Client: Which surface of the target does the binder cover? The target is a cyanophage baseplate Pam3 plug gp18 domain-containing protein from Enterobacterales, and the binder is a nanobody.

Target sequence: MITIGLQSGLADQTSELAIGSETMTLRVKWNQRFNFWSLSLYDRESSIIIGGIRMVRDAPLLQNLRVPNIDGEFIFIRQFGDKAEADFNSLGNDFVLVYITREEINAVIS

Starting nanobody: QVQLVESGGSLVQPGGSLRLSCAASGRTLFLVTMGWFRQAPGKEREFVAAINLDLGTTNYADSAKGRFTLSRDNTKNTVYLQMNSLKPDDTAVYYCAAGVINFRSPGKLGYKYWGQGTQVTVSS

This is the structural model for those sequences.
Amino acid sequence: MITIGLQSGLADQTSELAIGSETMTLRVKWNQRFNFWSLSLYDRESSIIIGGIRMVRDAPLLQNLRVPNIDGEFIFIRQFGDKAEADFNSLGNDFVLVYITREEINAVIS
Amino acid sequence: QVQLVESGGSLVQPGGSLRLSCAASGRTLFLVTMGWFRQAPGKEREFVAAINLDLGTTNYADSAKGRFTLSRDNTKNTVYLQMNSLKPDDTAVYYCAAGVINFRSPGKLGYKYWGQGTQVTVSS
């Protein structure tokens, strides 16, 4: 399980992740028009893998998508506080993004 | 199966300090947060503080801010609550709790595991 720290007040932020044997770029952007955070993934050649999906709390973000070189799931969770959704100023601290492998998920639910 | 063992509860004078410890054991891989709750006689259990085990980021109840500090050890399986400037109103049983992801409803975090509690008494 990989925990991804996020910063409040940064409308556009990137991190590098090692997923399996691949290094990928994670991008988290604020959509000011509709007031939500979005997630994108890019490969090491900066080609888009996942384009701008909404970071919905308490749901698997990849869902049933067949994503190349990803055998796992991103989960956006509220770890602190009582806010219903992450806004621009509350993304850090109260909310966290977690990557978990399919193997880890299967080991828990089996 | 995760077991939480608290220690450090004691009788102290007003203005004193106390450090609580909570050690997690068992299947700790899926723990996300650990924290402290308290319950005074005749009152509902209330949140005190919590920490993300990987990031070390913390959250404090208003009653704890500026007086209490939550930290973790290098193994990330033990957390410490340093309580300073203690007041009689801090008298309670303090419970350690651990939050895990519910994989049947992914992304839902809940405090599933609880310790037995440790008594803190602040009195002259």

Consultant: It covers a largely hydrophobic patch of strands and a helix, edged by loops. The nanobody's CDR1 reaches the helix and the target's Phe80, CDR2 meets Thr3, Gln79 and Phe80, and CDR3 lies across Pro60, Ile77 and the helix. Numbering is sequential along each chain, not an antibody scheme. All structures and binding changes here come from computation, not measurement.

Client: What happens with leucine in place of the nanobody's Asn59 and methionine in place of Arg104?

Consultant: Computed binding goes down sharply. Asn59 rests against the target's Phe80 and Arg104 grazes its Ile109, but the candidate has no reliable placement, so I cannot trace the loss to either mutation.

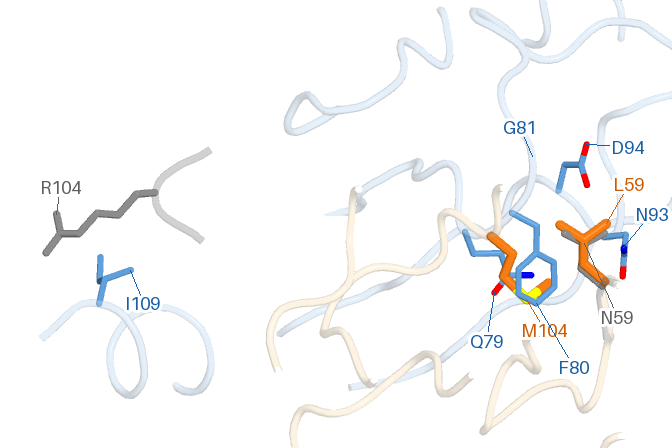
Leucine 59 and methionine 104, overlaid on the earlier pose near target Phe80 and Ile109, with old side chains gray, new ones orange and target residues blue. These views use one predicted model apiece and draw its polar contacts as dashes; only those that persist from model to model count as bonds in the text.

Client: And alanine in place of Leu29, with asparagine in place of Ser105?

Consultant: This candidate ranks better. Position 29 gives up a faint touch on the target's Glu104, and neither residue at 105 makes lasting contact. Elsewhere, the binder's Phe30 leaves target Ile100, but Phe103 gains target Ile109 and Gly107 forms backbone hydrogen bonds with target Arg57 and Arg78. The benefit may be indirect, through loop shape, and cannot be assigned to one mutation. Both carry forward in the running best.

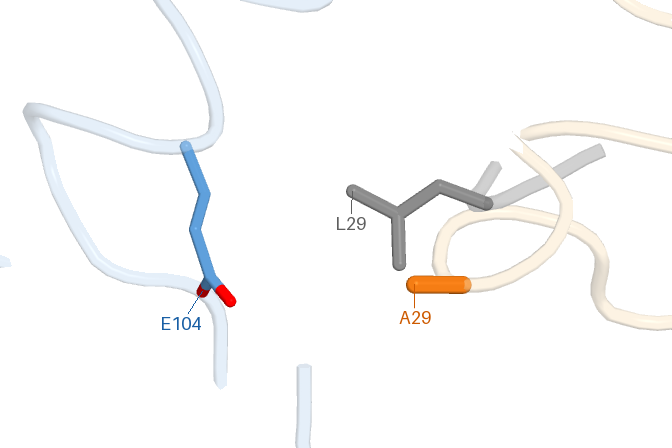
Alanine in place of Leu29, beside target Glu104.

Client: How about isoleucine in place of Thr58 and leucine in place of Phe103?

Consultant: Predicted affinity decreases greatly. Position 58 skims the target's Phe80 either way. Phe103 spans target Ile100, Ile105, Val108 and Ile109, whereas leucine holds only Ile105 and Val108. It probably covers this greasy surface less fully than a ring, though the other mutation may contribute.

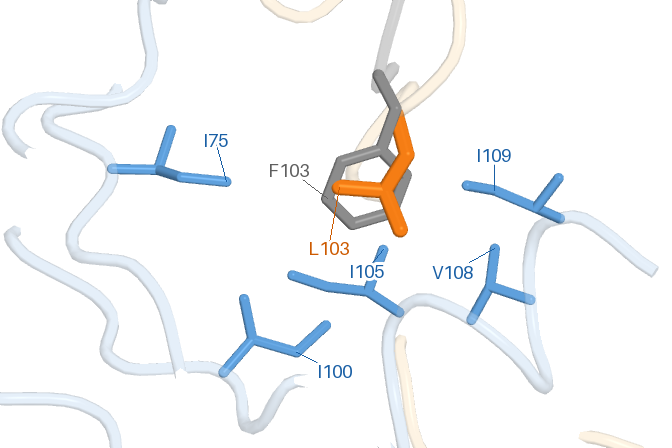
Leucine in place of Phe103, among target Ile100, Ile105, Val108 and Ile109.

Client: Lysine in place of Arg27, with serine in place of Phe103?

Consultant: That pair comes out behind in the prediction. Lysine loses arginine's light touch on the target's Ala107. Serine keeps target Val108 and Ile109 but loses Ile100 and Ile105, and the binder's Gly107 loses its backbone bonds. A small polar group seems a poor match for the patch, although the two effects are entangled.

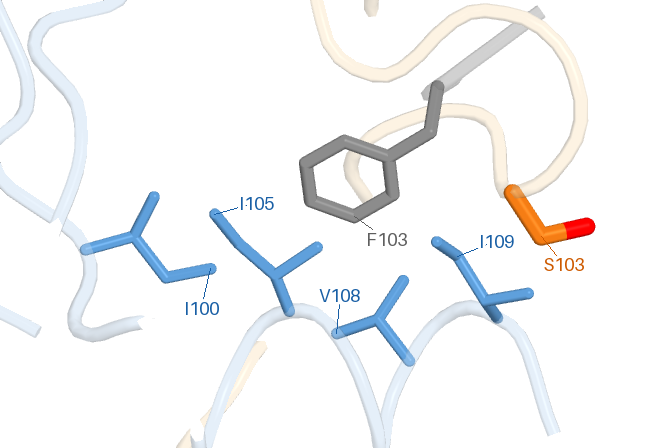
Serine in place of Phe103, with target Ile100, Ile105, Val108 and Ile109.

Client: What about tyrosine in place of Asp54 and asparagine in place of Thr58?

Consultant: The combination is predicted to be strongly deleterious. Asp54 hydrogen-bonds to the target's Thr3, and Thr58 brushes its Phe80. A bulky ring might disrupt that short polar link, but without a dependable model of the complex this is conjecture.

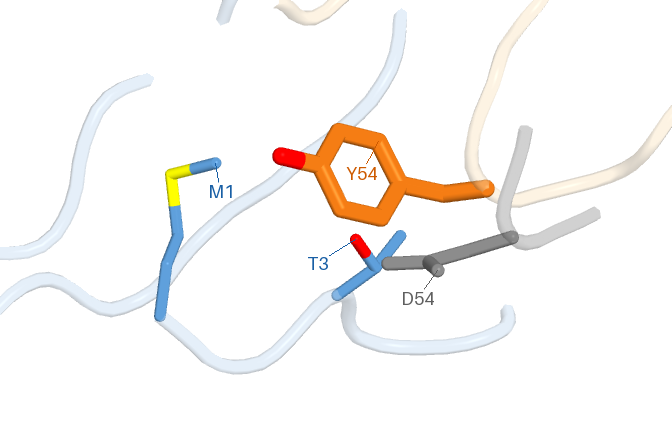
Tyrosine in place of Asp54, near target Met1 and Thr3.

Client: Leucine in place of Thr33, on its own?

Consultant: It ranks worse. Both side chains sit against the target's Gln79 and Phe80, yet the binder's Gly107 loses its backbone bonds and Pro106 leaves target Ala59. The larger leucine may shift how the nanobody sits, at a cost to CDR3.

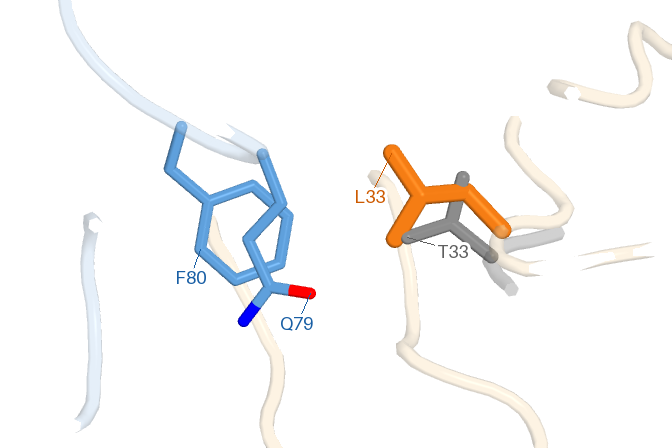
Leucine in place of Thr33, against target Gln79 and Phe80.

Client: And glutamine in place of Ala29, with glutamate in place of Thr33?

Consultant: Computed binding goes down steeply, and no clear arrangement emerges. Ala29 only grazes the target's Met1, while Thr33 lies against Gln79 and Phe80. Burying a charge by that ring could be costly, but the glutamine may matter too.

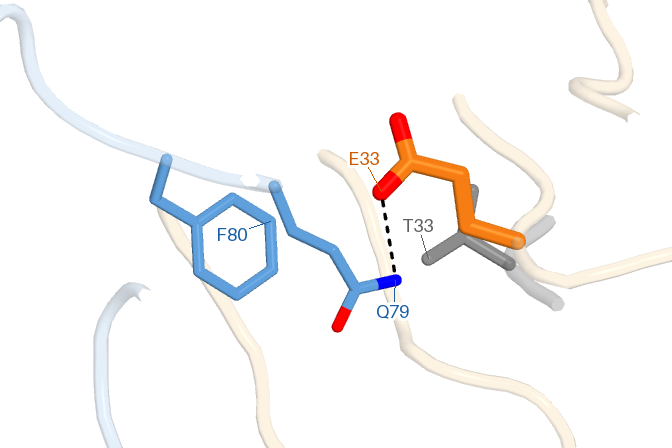
Glutamate in place of Thr33, near target Gln79 and Phe80.

Client: What does arginine in place of Gly107 do?

Consultant: It comes out far behind in the prediction. Glycine pairs its backbone with the target's Arg57 and Arg78, whereas this candidate cannot be placed with confidence. A positive charge may be unwelcome near those arginines.

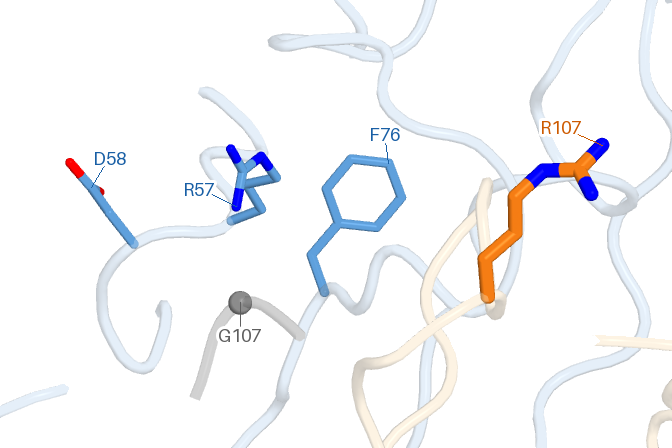
Arginine in place of Gly107, overlaid on the earlier pose near target Arg57, Asp58 and Phe76.

Client: Leucine in place of Arg27, together with tyrosine in place of Asn52?

Consultant: Predicted affinity decreases sharply. Arg27 lightly touches the target's Ala107, and Asn52 hydrogen-bonds to its Gln79. Tyrosine could crowd that polar contact, but the candidate's position is too uncertain to show which mutation does the damage.

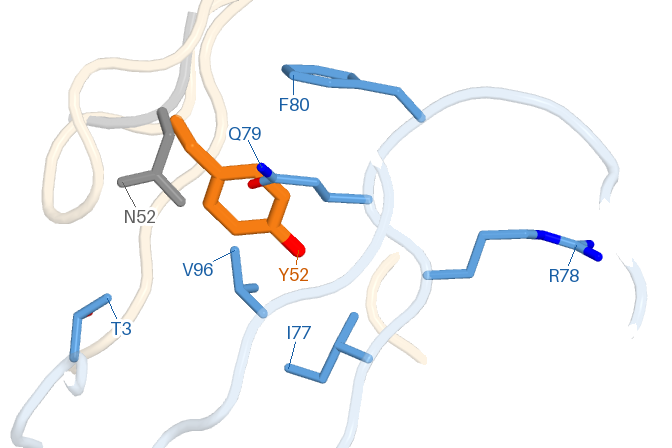
Tyrosine in place of Asn52, overlaid on the earlier pose near target Thr3, Gln79 and Phe80.

Client: How does tyrosine in place of Phe30 fare?

Consultant: It is predicted to be about neutral. Either ring leans on the target's Glu104 and Val108, so the added hydroxyl seems tolerated without offering anything. The running best keeps phenylalanine.

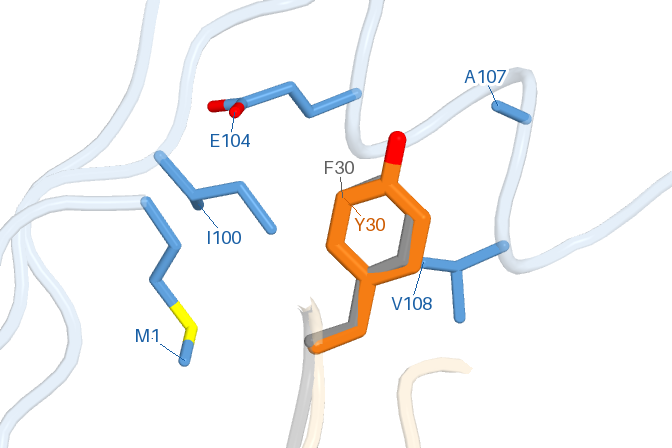
Tyrosine in place of Phe30, beside target Glu104 and Val108.

Client: Isoleucine in place of Lys108?

Consultant: That ranks much worse. Lysine skims the target's Ile77 and Arg78, while isoleucine only grazes Asp58. The binder's Ile101, Phe103 and Pro106 also lose target Ile77, Ile109 and Ala59, respectively. A branched side chain may distort CDR3, or the charge may be missed near the acidic Asp58.

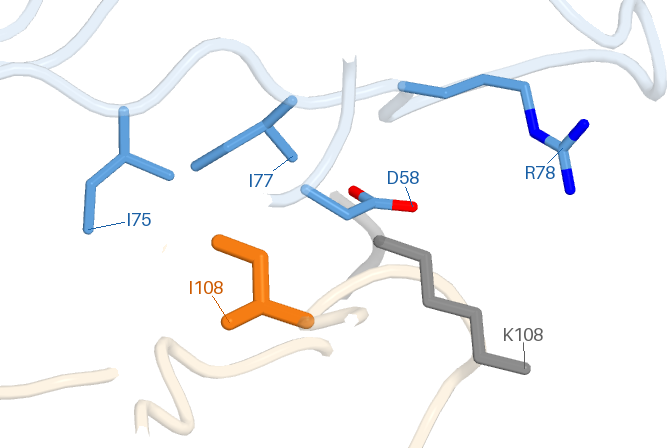
Isoleucine in place of Lys108, near target Asp58, Ile77 and Arg78.

Client: And methionine in place of Ile101?

Consultant: Computed binding goes down a long way. Methionine keeps the target's Ile77 and adds Ile75, so the contacts do not explain the loss. Isoleucine's particular shape may matter.

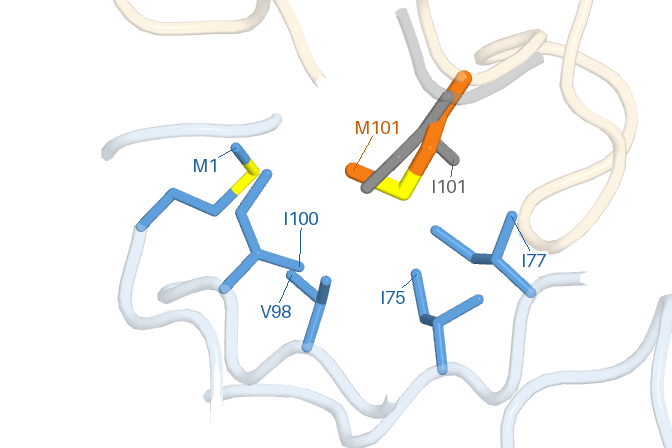
Methionine in place of Ile101, with target Ile75, Ile77 and Val98.

Client: What about glutamate in place of Asp54 and proline in place of Leu109?

Consultant: Together they are predicted to be highly deleterious. Glutamate still touches the target's Thr3 but drops the hydrogen bond. Proline gives up leucine's hold on target Ile77 and Gln79, merely brushing Arg78, and the binder's Gly107 loses its backbone bonds. Proline's rigid ring may bend the loop away, though both sites suffer.

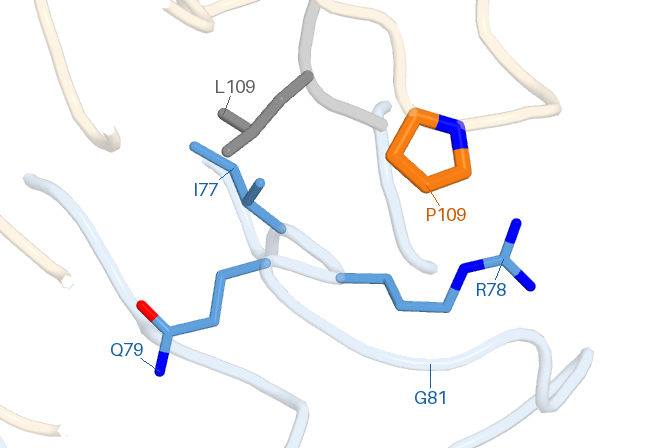
Proline in place of Leu109, near target Ile77, Arg78 and Gln79.

Client: Glutamate in place of Asp54, this time with valine in place of Gly99?

Consultant: This candidate comes out far behind in the prediction. Here glutamate hydrogen-bonds to the target's Thr3, backbone included, and valine grazes target Ile77 and Arg78, where glycine makes no lasting contact. However, the binder's Phe103 loses target Val108 and Ile109. Either mutation might displace CDR3, and the added polar contact apparently does not compensate.

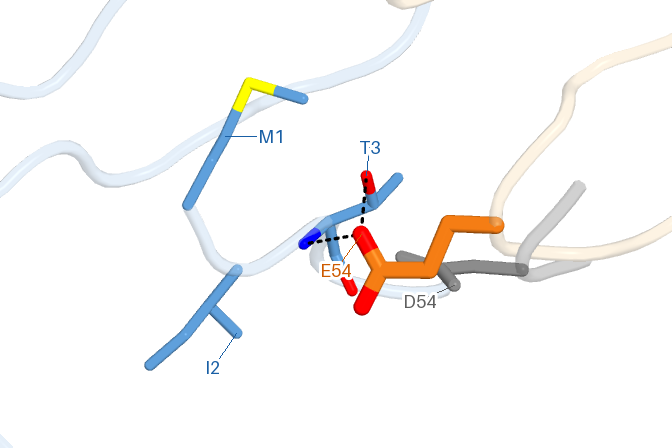
Glutamate in place of Asp54, beside target Met1, Ile2 and Thr3.

Client: Valine in place of Ile101, with aspartate in place of Gly107?

Consultant: Predicted affinity decreases substantially. Valine keeps the target's Ile77 and adds Ile75. Aspartate moves the backbone bonding from target Arg57 and Arg78 to Asp58, and the binder's Phe103 loses target Ile109. Neighbouring acids might repel, but valine could share the blame.

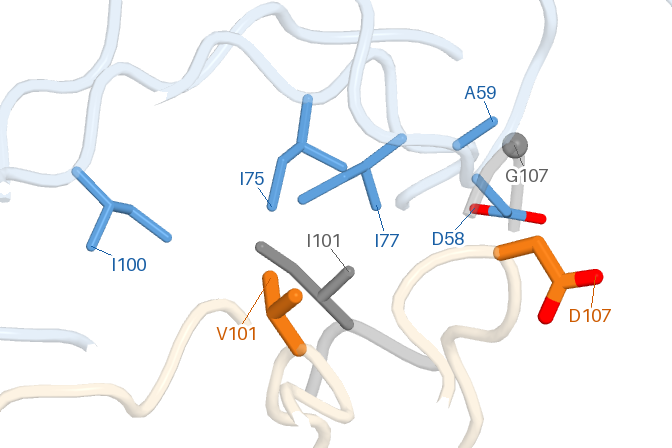
Aspartate 107 and valine 101 near target Asp58, Ile75 and Ile77, with the old binder overlaid on the new pose.

Client: How about tryptophan in place of Arg27 and phenylalanine in place of Leu55?

Consultant: The pair ranks far worse. Arg27 sits lightly by the target's Ala107, and Leu55 rests on its Thr3. Either ring might fit badly, but no trustworthy placement is available to tell.

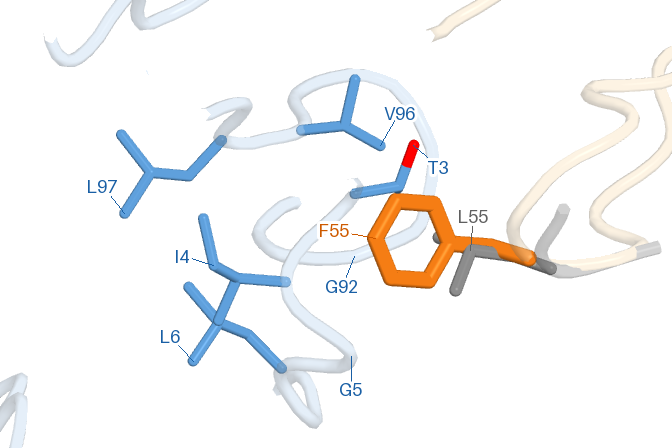
Phenylalanine in place of Leu55, overlaid on the earlier pose near target Thr3, Gly5 and Val96.

Client: And leucine in place of Arg27 alone?

Consultant: Computed binding goes down drastically, leaving no settled orientation. Arginine's faint contact with the target's Ala107 does not account for that. This mutation could suffice to explain the earlier loss alongside tyrosine 52, so that tyrosine's own effect is unknown.

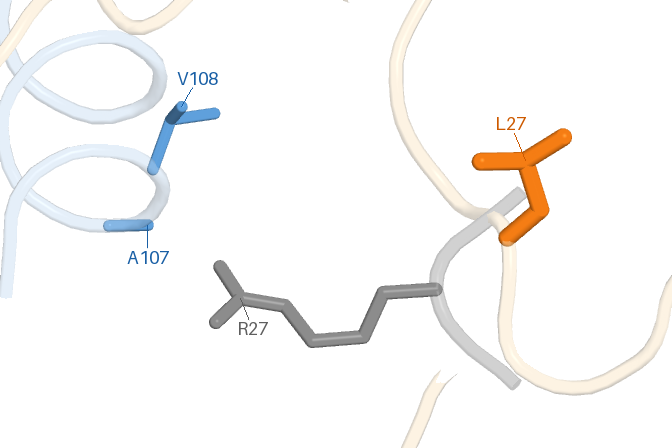
Leucine in place of Arg27, overlaid on the earlier pose near target Ala107 and Val108.

Client: Glutamine in place of Arg27, with tyrosine in place of Phe103?

Consultant: These are predicted to be very deleterious. Glutamine loses the target's Ala107. Tyrosine keeps target Ile105 and Ile109 and gains Ile75, but leaves Ile100 and Val108. The binder's Ile101 also loses target Ile77, and Gly107 its backbone bonds. The hydroxyl may push the ring out of its nonpolar seat, though losing arginine could be responsible too.

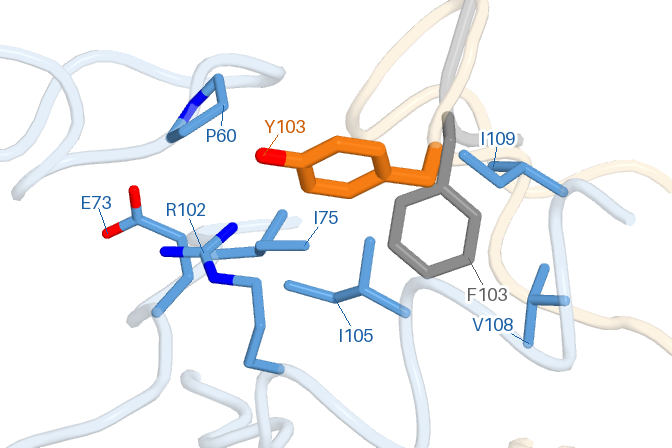
Tyrosine in place of Phe103, among target Ile75, Ile105, Val108 and Ile109.

Client: What happens with tyrosine in place of Gly107?

Consultant: Predicted affinity increases. The backbone now bonds to the target's Asp58 instead of Arg57 and Arg78, and the ring lies against Asp58, Ala59, Pro60 and Ile75. The binder's Phe30, Leu55 and Ile101 also gain target Ile100, Gly5 and Val98, respectively. Aspartate makes the same backbone bond, so the likely advantage is an uncharged ring covering surface that glycine cannot reach. This becomes the running best.

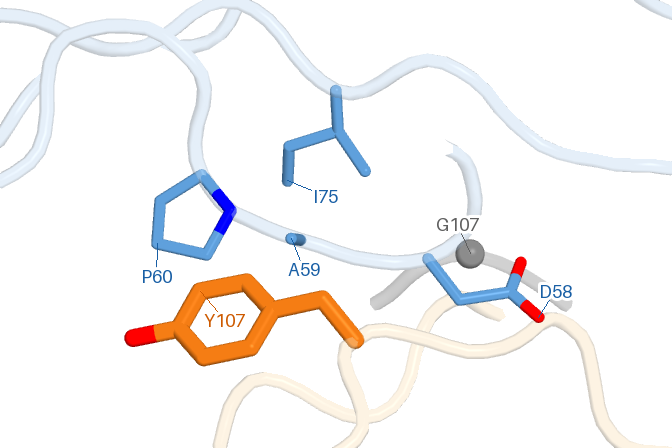
Tyrosine in place of Gly107, against target Asp58, Ala59, Pro60 and Ile75, with the old binder overlaid on the new pose.

Client: Which design is best overall?

Consultant: The one carrying Ala29, Asn105 and Tyr107. It ranks far better than the start, and its predicted interface is confident.

Final nanobody: QVQLVESGGSLVQPGGSLRLSCAASGRTAFLVTMGWFRQAPGKEREFVAAINLDLGTTNYADSAKGRFTLSRDNTKNTVYLQMNSLKPDDTAVYYCAAGVINFRNPYKLGYKYWGQGTQVTVSS

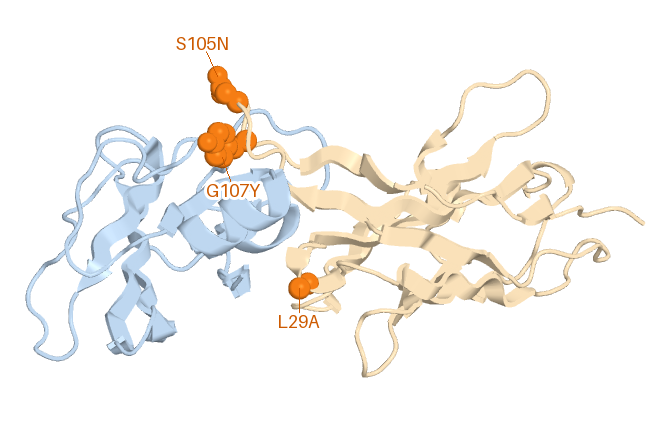
The whole final complex, with the target pale blue, the binder pale orange and side chains that differ from the start as orange spheres.

Client: So what does this target want from a binder?

Consultant: The predictions favor broad hydrophobic coverage by CDR3. The binder's Phe103 spans target Ile75, Ile100, Ile105, Val108 and Ile109, Ile101 meets Ile75, Ile77 and Val98, and Leu109 covers Ile77 and Gln79. Tyrosine at 107 extends that coverage onto the target loop around Pro60, while either phenylalanine or tyrosine at 30 suits the helix.

Around the rim, they favor keeping the polar residues: Asn52 bonding to target Gln79, Asp54 to Thr3, Lys108 against Asp58, and Arg27, which in the final model bonds to the backbone of target Ala107.

They argue against leucine at binder position 27 or 33, methionine at 101, arginine at 107 and isoleucine at 108. Replacing Phe103 or Asp54 also looks unfavorable, although that evidence comes only from paired mutations.